Biochemist: The target is a PaaI family thioesterase from Sphingomonadaceae: MIRLPPYGEALGIEPIRDEHSRLVLKLPFGNHVSGRPGFLHGGAIAGLLEIAGIMSLYDQLGEDDRPQVKPITVTTDFMRNGFPKMTYAAGIITRSGRRMANVESFAWQDDESKPIAASRMNLLLVRK

The starting binder is a nanobody, numbered sequentially along its chain: QVQLQESGGGLVQPGGSLRLSCAASGSDISRFPMGWYRQDPGKGRELVALIKRLNSTEYAGSVKGRFTISRDNAKNTVYLEMSSLKPEDTAVYYCNATRYFRPADVLEFWGQGTQVTVSS

Predicted starting complex, target first:
């Protein structure tokens, strides 16, 4: 069972499944994620993207394989403004080894083919 | 370009067991989440079991504890072990491979289906 981190709860993130059982995170708009008037806060977008990437990795791992995930690098590109509406994000695992994972995440509002932002992550996987 | 071929369906009595197989060609199944879906006439396909790229599994509530999904990457084959079969498990079972590679860019492949009939 994959649970939101406390920061994801604070952002109001809701995990859902799409028609292909892919994990998708929804971020409802509200004052707590507002940036400049009429815009979604870039920090909220970045937080959504990081959580989406990490949760997507956990969603692919078996229930008996729950490493501690430590971000080493997170790079976020802001491509389009976010507006005061629902935002979605999903992760794509590009590589996963025993000790490291490379994950991308994408956020969109109206059109998934035109993301508002994207992140690339190198994640350390600590297994006991 | 990925081709999926199911086998192992048939007629079985309630309480019986079947093993479905899905042989893949054209790509390694290790690159895809692999799943079994089933469909009653006139309804949409419902997820039965899913095994993800890193071995997470998911089951419909109605089959938990009775069905087990597995894969053998060396044989490029996915299995569904079905036990304690019930008449309501009667359906056409489809093998599926679905993966997102980019935003909004999904590759989706389906087999032709194999009939499972549970009847006395």
């Amino acid at each position: 069972m994959i649970r939101l981190p406390p920061y994801g709860e604070a952002l109001g993130i809701e995990p859902i499944r799409d028609e292909h059982s892919r994990l998708v995170l929804k971020l409802p708009f509200g004052n707590h994620v507002s940036g400049r008037p009429g815009f979604l806060h870039g920090g909220a977008i970045a937080g959504l993207l990081e959580i989406a990437g990490i949760m997507s990795l956990y969603d692919q791992l078996g229930e008996d394989d729950r490493p501690q995930v430590k971000p080493i690098t997170v790079t976020t590109d802001f491509m389009r403004n976010g507006f005061p509406k629902m935002t979605y994000a999903a992760g794509i695992i590009t590589r996963s080894g025993r000790r490291m994972a490379n994950v991308e995440s994408f956020a969109w509002q109206d059109d998934e083919s035109k993301p508002i932002a994207a992140s690339r992550m190198n994640l350390l996987l600590v297994r006991k | 370009q990925v081709q999926l071929q199911e086998s192992g369906g048939g007629l079985v009595q309630p309480g019986g067991s079947l093993r479905l197989s899905c042989a893949a060609s054209g790509s390694d199944i290790s690159r895809f989440p692999m799943g079994w879906y089933r469909q009653d006439p006139g309804k949409g396909r419902e997820l039965v079991a899913l095994i993800k790229r890193l071995n997470s599994t998911e089951y419909a509530g109605s089959v938990k504890g009775r069905f087990t999904i597995s894969r053998d990457n060396a044989k490029n084959t996915v299995y569904l072990e079905m036990s304690s079969l019930k008449p309501e498990d009667t359906a056409v079972y489809y093998c599926n491979a679905t993966r997102y590679f980019r935003p909004a860019d999904v590759l989706e492949f389906w087999g032709q289906g194999t009939q499972v009939t549970v009847s006395s």

All structures and binding outcomes here are computed predictions, not measurements.

Say whether changing the binder's Tyr100 to Glu and Ala104 to His hurts or helps binding.

Structural biologist: It hurts predicted binding badly. In the starting CDR3, Tyr100 hydrogen-bonds to target Asp18 and lies against His20 and Arg22, while Ala104 meets target Glu112 and Ser113. The candidate cannot be placed reliably. Losing the ring and putting an acid near Asp18 may contribute, but the starting design remains our template.

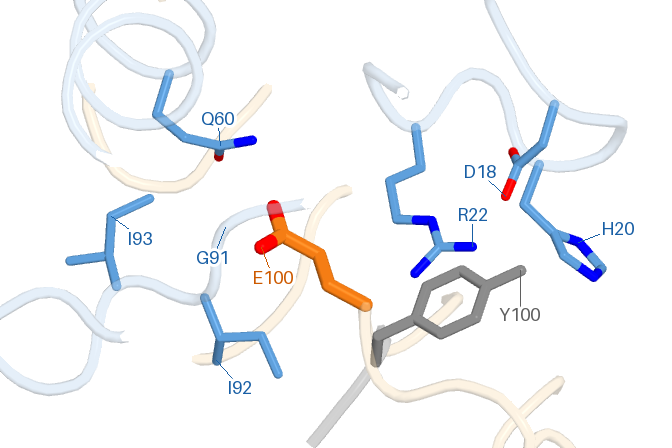
Tyr100 to Glu, overlaid on the template's pose near target Asp18, His20 and Arg22, with the old side chain gray, the new orange and target residues blue. In every panel, a dashed line is a polar contact in that particular model; some don't hold up in repeat predictions, and the text doesn't count them.

Biochemist: Do Lys52 to Arg, Ser56 to Gly and Glu108 to Asp reduce the binder's affinity?

Structural biologist: No, predicted affinity increases, and this becomes the template. In CDR2, Arg52 keeps lysine's salt bridge to target Asp59 and adds hydrogen bonds to Ser21's side chain and backbone, plausibly because its guanidinium offers more donors. Gly56 loses a hydrogen bond to Asp59 but keeps the backbone bond to target Gln60. Residue 108 still only grazes target His20. No single substitution can take the credit.

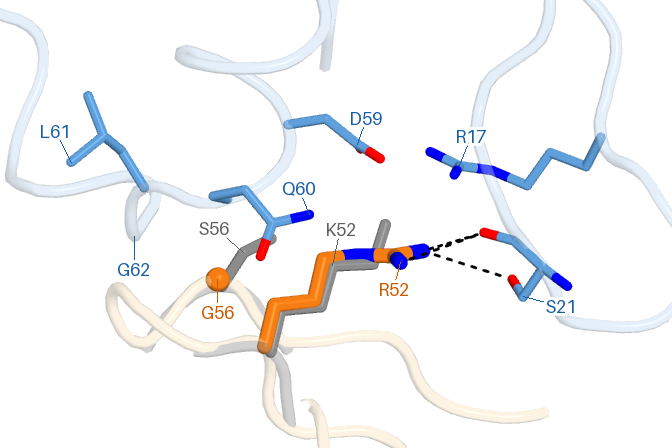
Lys52 to Arg and Ser56 to Gly, with target Arg17, Ser21, Asp59 and Gln60.

Biochemist: Is binding better after Leu54 to Phe and Gly56 to Arg, or not?

Structural biologist: It's predicted to be far worse. Leu54 nestles against target Gln60, Leu61 and Ser96, and Gly56 lies beside Gln60. Two larger side chains might crowd this loop, though there is no dependable model of their contacts.

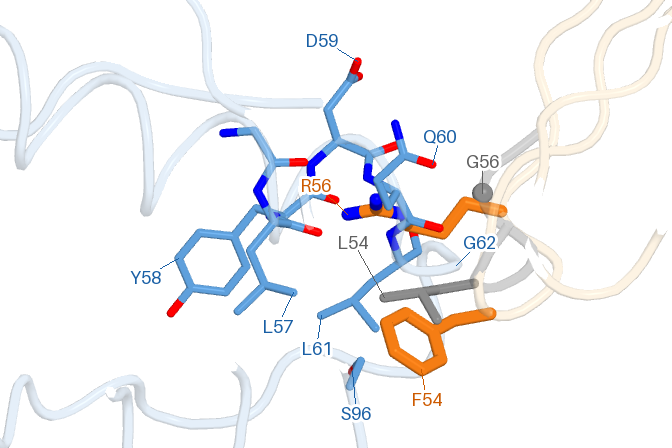
Leu54 to Phe and Gly56 to Arg, overlaid on the template's pose near target Gln60, Leu61 and Ser96.

Biochemist: Do Leu54 to Ile and Pro103 to Trp give better affinity than the template has?

Structural biologist: No, much poorer predicted affinity. Pro103 in CDR3 fits against target Phe106, Glu112 and Pro115. Tryptophan may be too bulky there, and isoleucine's branching near the backbone may fit poorly at 54. The candidate's placement is too uncertain to tell.

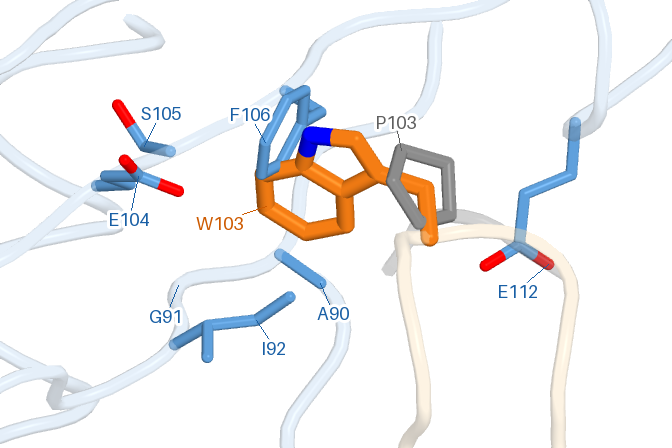
Pro103 to Trp, overlaid on the template's pose near target Ile92, Phe106 and Glu112.

Biochemist: Characterise the binding outcome of Arg52 to Ser, Pro103 to Lys and Asp108 to Ser.

Structural biologist: Severely impaired binding is predicted, with no trustworthy arrangement of the complex. Serine at 52 cannot supply the salt bridge to target Asp59, and lysine replaces a compact ring beside target Phe106 with a flexible, charged chain. Either could be costly.

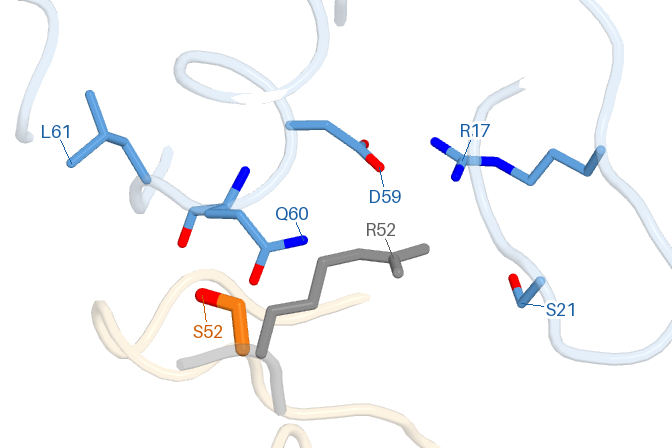
Arg52 to Ser, overlaid on the template's pose near target Ser21, Asp59 and Gln60.

Biochemist: Do Arg53 to Glu, Glu58 to Gln and Ala104 to Gly hurt or help?

Structural biologist: Neither, in the prediction, so the template stays. Residue 53 loses its hydrogen bond to target Ile93, residues 52 and 58 each lose one to target Ser21, and Leu54 loses its backbone bonds. Gly104 still bonds to target Glu112 but gives up alanine's packing. The contacts don't explain why these losses cost so little.

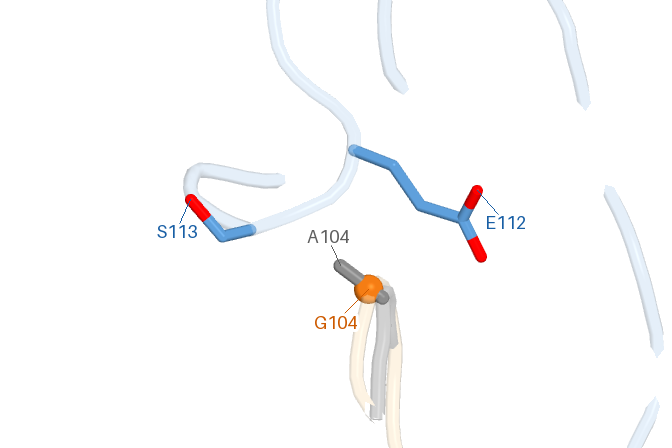
Ala104 to Gly, with target Glu112 and Ser113.

Biochemist: Do Leu54 to Tyr and Asn55 to Thr reduce affinity?

Structural biologist: Yes, computed affinity falls sharply. In the template, both residues bond backbone to backbone with target Gln60. A large ring next to a beta-branched threonine could distort that turn, but the new contacts can't be assigned with confidence.

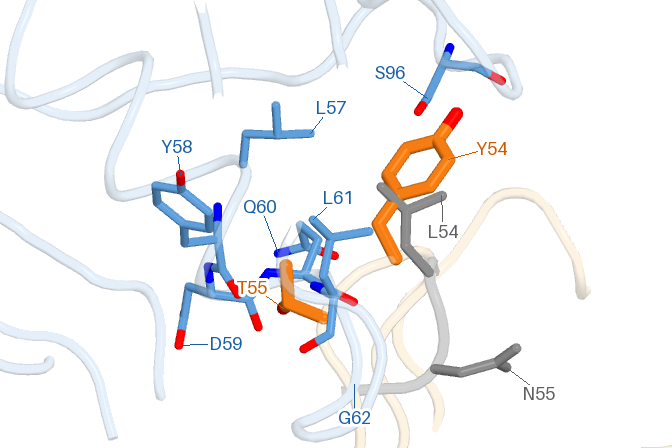
Leu54 to Tyr and Asn55 to Thr, overlaid on the template's pose near target Gln60, Leu61 and Gly62.

Biochemist: Is binding better after Phe101 to Pro and Ala104 to Gly?

Structural biologist: Better, yes, as modelled, and both carry forward. Phe101 only brushes target Ile92, and proline makes no lasting contact, while Gly104 keeps the backbone bond to target Glu112. Elsewhere, binder Val106 and Asp108 engage target His20, as Tyr100 lets go of His20 and Asp18. That suggests CDR3 settles differently, perhaps because proline restricts the backbone at one point and glycine frees it at another.

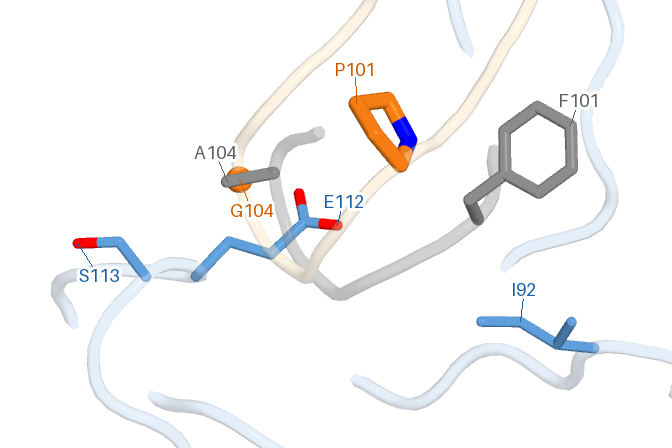
Phe101 to Pro and Ala104 to Gly, with target Ile92, Glu112 and Ser113.

Biochemist: Do Pro33 to Gln and Thr98 to Val give better affinity than that template?

Structural biologist: Yes, far better predicted affinity, making this the new template. Pro33 in CDR1 has no stable contact, whereas glutamine's amide reaches the backbone of target His20. Val98 rests on His20 as threonine does, with a methyl replacing the hydroxyl, which may suit the ring better. Binder Tyr100 regains its bond to target Asp18, although the Val106 packing and Asp108 bond to His20 disappear, as does Leu54's backbone bond to target Gln60. Either substitution, or both, could drive the gain.

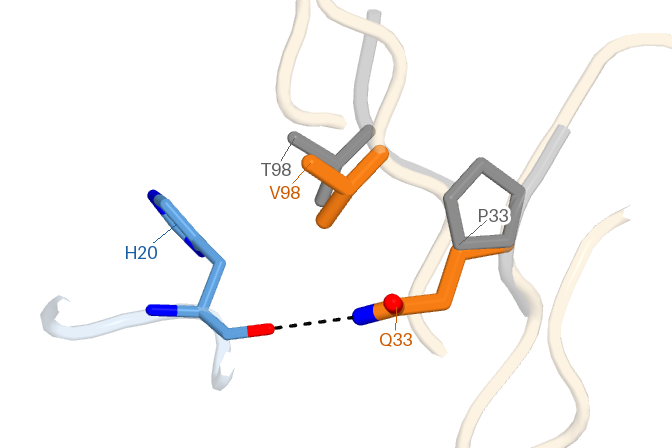
Pro33 to Gln and Thr98 to Val, with target His20.

Biochemist: Characterise the outcome of Leu50 to Glu and Pro103 to His.

Structural biologist: Greatly impaired binding, by prediction. Glu50 gains a hydrogen bond to target Ser21, which leucine scarcely reaches, but binder Arg52 and Glu58 lose theirs. His103 abandons proline's contacts with target Phe106, Glu112 and Pro115. New interactions, including a salt bridge from binder Arg102 to target Glu104, apparently cannot compensate.

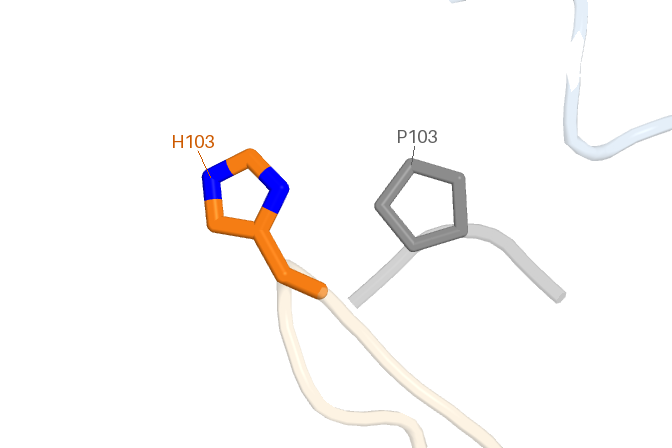
Pro103 to His, with the template overlaid on the candidate's pose and no target residue near enough to draw.

Biochemist: Say whether Asn55 to Ser and Val98 to Asp hurt or help.

Structural biologist: They hurt predicted binding considerably. Residue 55 stays at the fringe of target Gln60 and Leu61. Asp98 trades valine's packing on target His20 for a hydrogen bond. My inference is that stripping water from a carboxylate costs more than this bond returns, though the serine could also contribute.

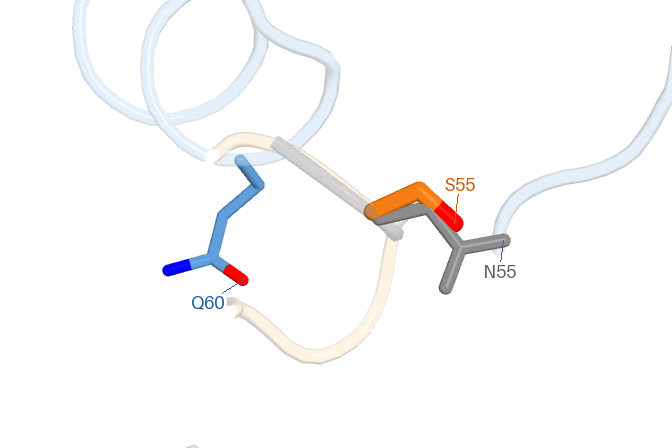
Asn55 to Ser, with target Gln60.

Biochemist: Do Glu58 to Asp and Gly104 to Leu reduce affinity?

Structural biologist: Yes, modelled affinity decreases. Aspartate, one carbon shorter, loses the hydrogen bond to target Ser21. Leu104 leans on target Glu112 and Ser113 but lacks glycine's backbone bond, and binder Pro103 exchanges target Pro115 for Ile92. The added packing seems a poor trade for those bonds.

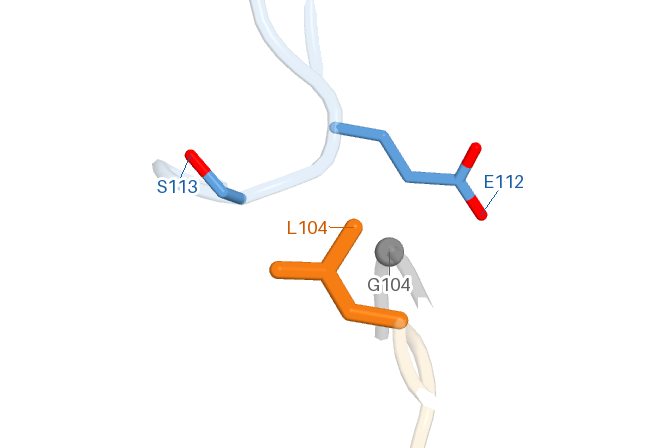
Gly104 to Leu, with target Glu112 and Ser113.

Biochemist: Is binding better after Leu50 to Val, Asn55 to Phe and Gly56 to Lys, or not?

Structural biologist: No, it's predicted to be worse. Val50 loses marginal contacts with target His20 and Ser21, yet Phe55 gains a backbone bond to target Gln60, and Lys56 a salt bridge to target Asp59. Lysine also approaches the target's positive Arg17, so repulsion may offset the gains, but the contacts don't settle the cause.

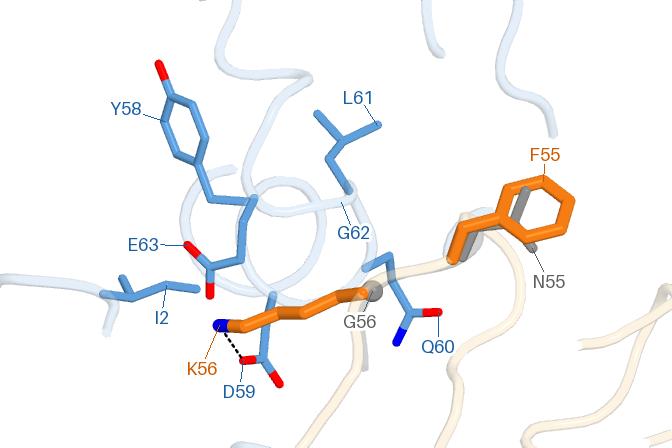
Asn55 to Phe and Gly56 to Lys, with target Asp59, Gln60 and Leu61.

Biochemist: Do Arg31 to Leu and Asn55 to Gly give better affinity than the template has?

Structural biologist: No, about equal predicted affinity, so neither is kept. Residue 31 in CDR1 has no persistent target contact in either form. Gly55 gains a backbone bond to target Gln60, and asparagine's side chain looks dispensable.

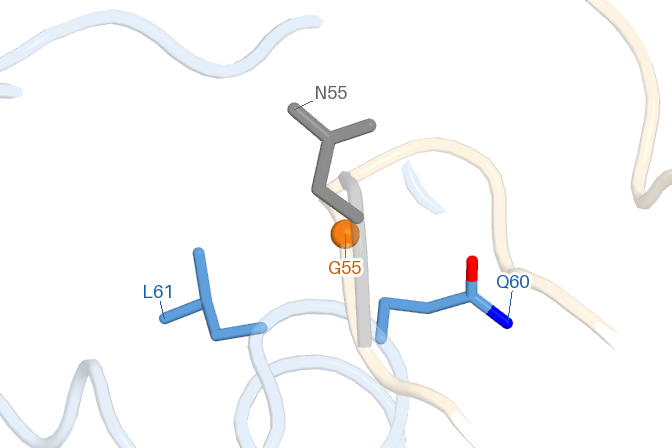
Asn55 to Gly, with target Gln60 and Leu61.

Biochemist: Characterise the outcome of Arg53 to Pro, Asn55 to Gly and Gly56 to Ala.

Structural biologist: Essentially unchanged binding is expected, and the template stands. Proline forfeits arginine's hydrogen bonds to target Gln60 and Ile93. However, Pro53 and Ala56 both sit against Gln60, and Gly55 bonds to its backbone, so losses and gains may cancel.

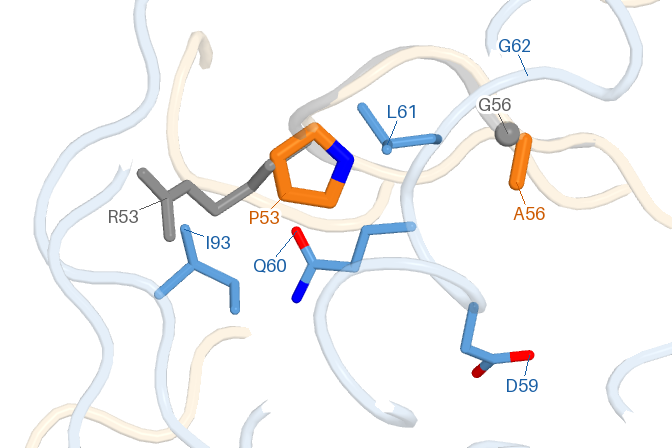
Arg53 to Pro and Gly56 to Ala, with target Asp59, Gln60 and Ile93.

Biochemist: Do Leu54 to Gly and Asn55 to Gly hurt or help?

Structural biologist: They hurt, according to the prediction. Gly55 again bonds to target Gln60, but Gly54 cannot reproduce leucine's packing against Gln60, Leu61 and Ser96. Since Gly55 appears in two neutral candidates, the missing leucine is the likelier cause, although consecutive glycines may also loosen the loop.

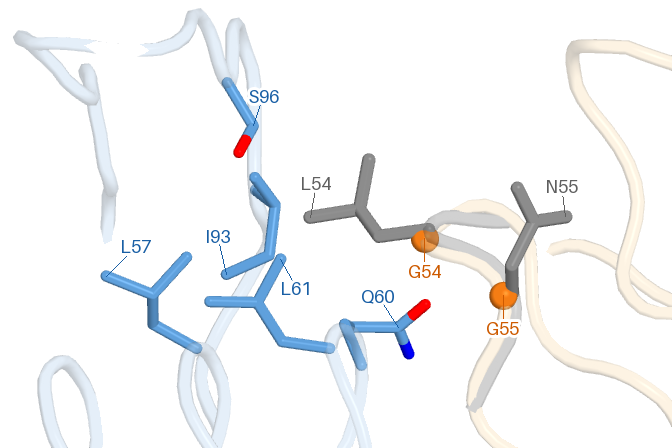
Leu54 to Gly and Asn55 to Gly, with target Gln60, Leu61 and Ser96.

Biochemist: Do Arg53 to Phe and Leu54 to Trp reduce affinity?

Structural biologist: Yes, predicted affinity drops steeply. Phe53 keeps the backbone bond to target Gln60 but loses the bond to Ile93, a loss tolerated in other candidates. Trp54 reaches target Ile93 and Arg95 while leaving Leu61. I suspect the large rings fit poorly, despite touching more of the target.

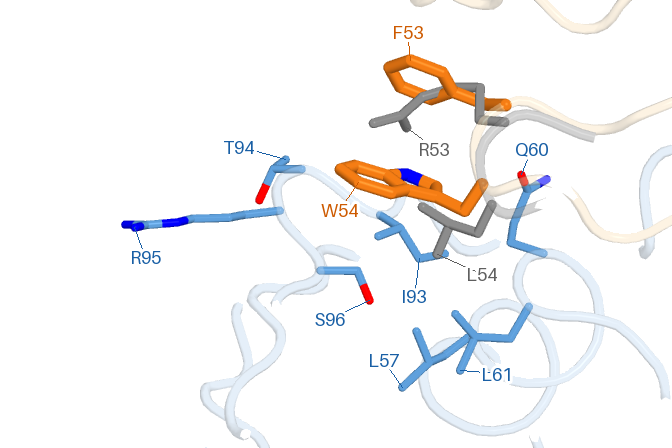
Arg53 to Phe and Leu54 to Trp, with target Gln60, Leu61, Ile93 and Arg95.

Biochemist: Which design is best overall?

Structural biologist: The template combining Pro33 to Gln, Lys52 to Arg, Ser56 to Gly, Thr98 to Val, Phe101 to Pro, Ala104 to Gly and Glu108 to Asp. Its interface is confidently modelled, and it is predicted to bind far better than the starting design: QVQLQESGGGLVQPGGSLRLSCAASGSDISRFQMGWYRQDPGKGRELVALIRRLNGTEYAGSVKGRFTISRDNAKNTVYLEMSSLKPEDTAVYYCNAVRYPRPGDVLDFWGQGTQVTVSS

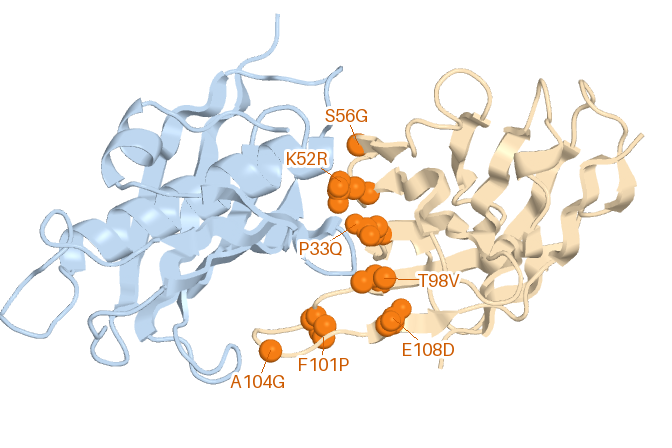
The whole final complex, with the target pale blue, the binder pale orange and side chains that differ from the start as orange spheres.

Biochemist: What does this target want from a binder?

Structural biologist: Around target His20, the predictions favor a hydrogen-bonding glutamine at binder position 33, a small nonpolar valine at 98, and a tyrosine at 100 that also reaches target Asp18 and Arg22.

In CDR2, they favor arginine at 52 to bridge target Ser21 and Asp59, with Glu58 also reaching Ser21. Position 54 suits leucine, a medium-sized aliphatic side chain against target Gln60, Leu61 and Ser96, and 56 suits a small residue. Positions 53 and 55 appear more forgiving.

In CDR3, they favor a compact Pro103 against target Phe106, Glu112 and Pro115, and a small residue at 104 whose backbone bonds to Glu112, best seen as glycine paired with Pro101.

They disfavor candidates with aromatics or glycine at 54, long positive side chains at 56, acids at 98 or 100, bulk at 104, or a replacement for Pro103. Because the substitutions come in groups, each of these preferences remains an inference.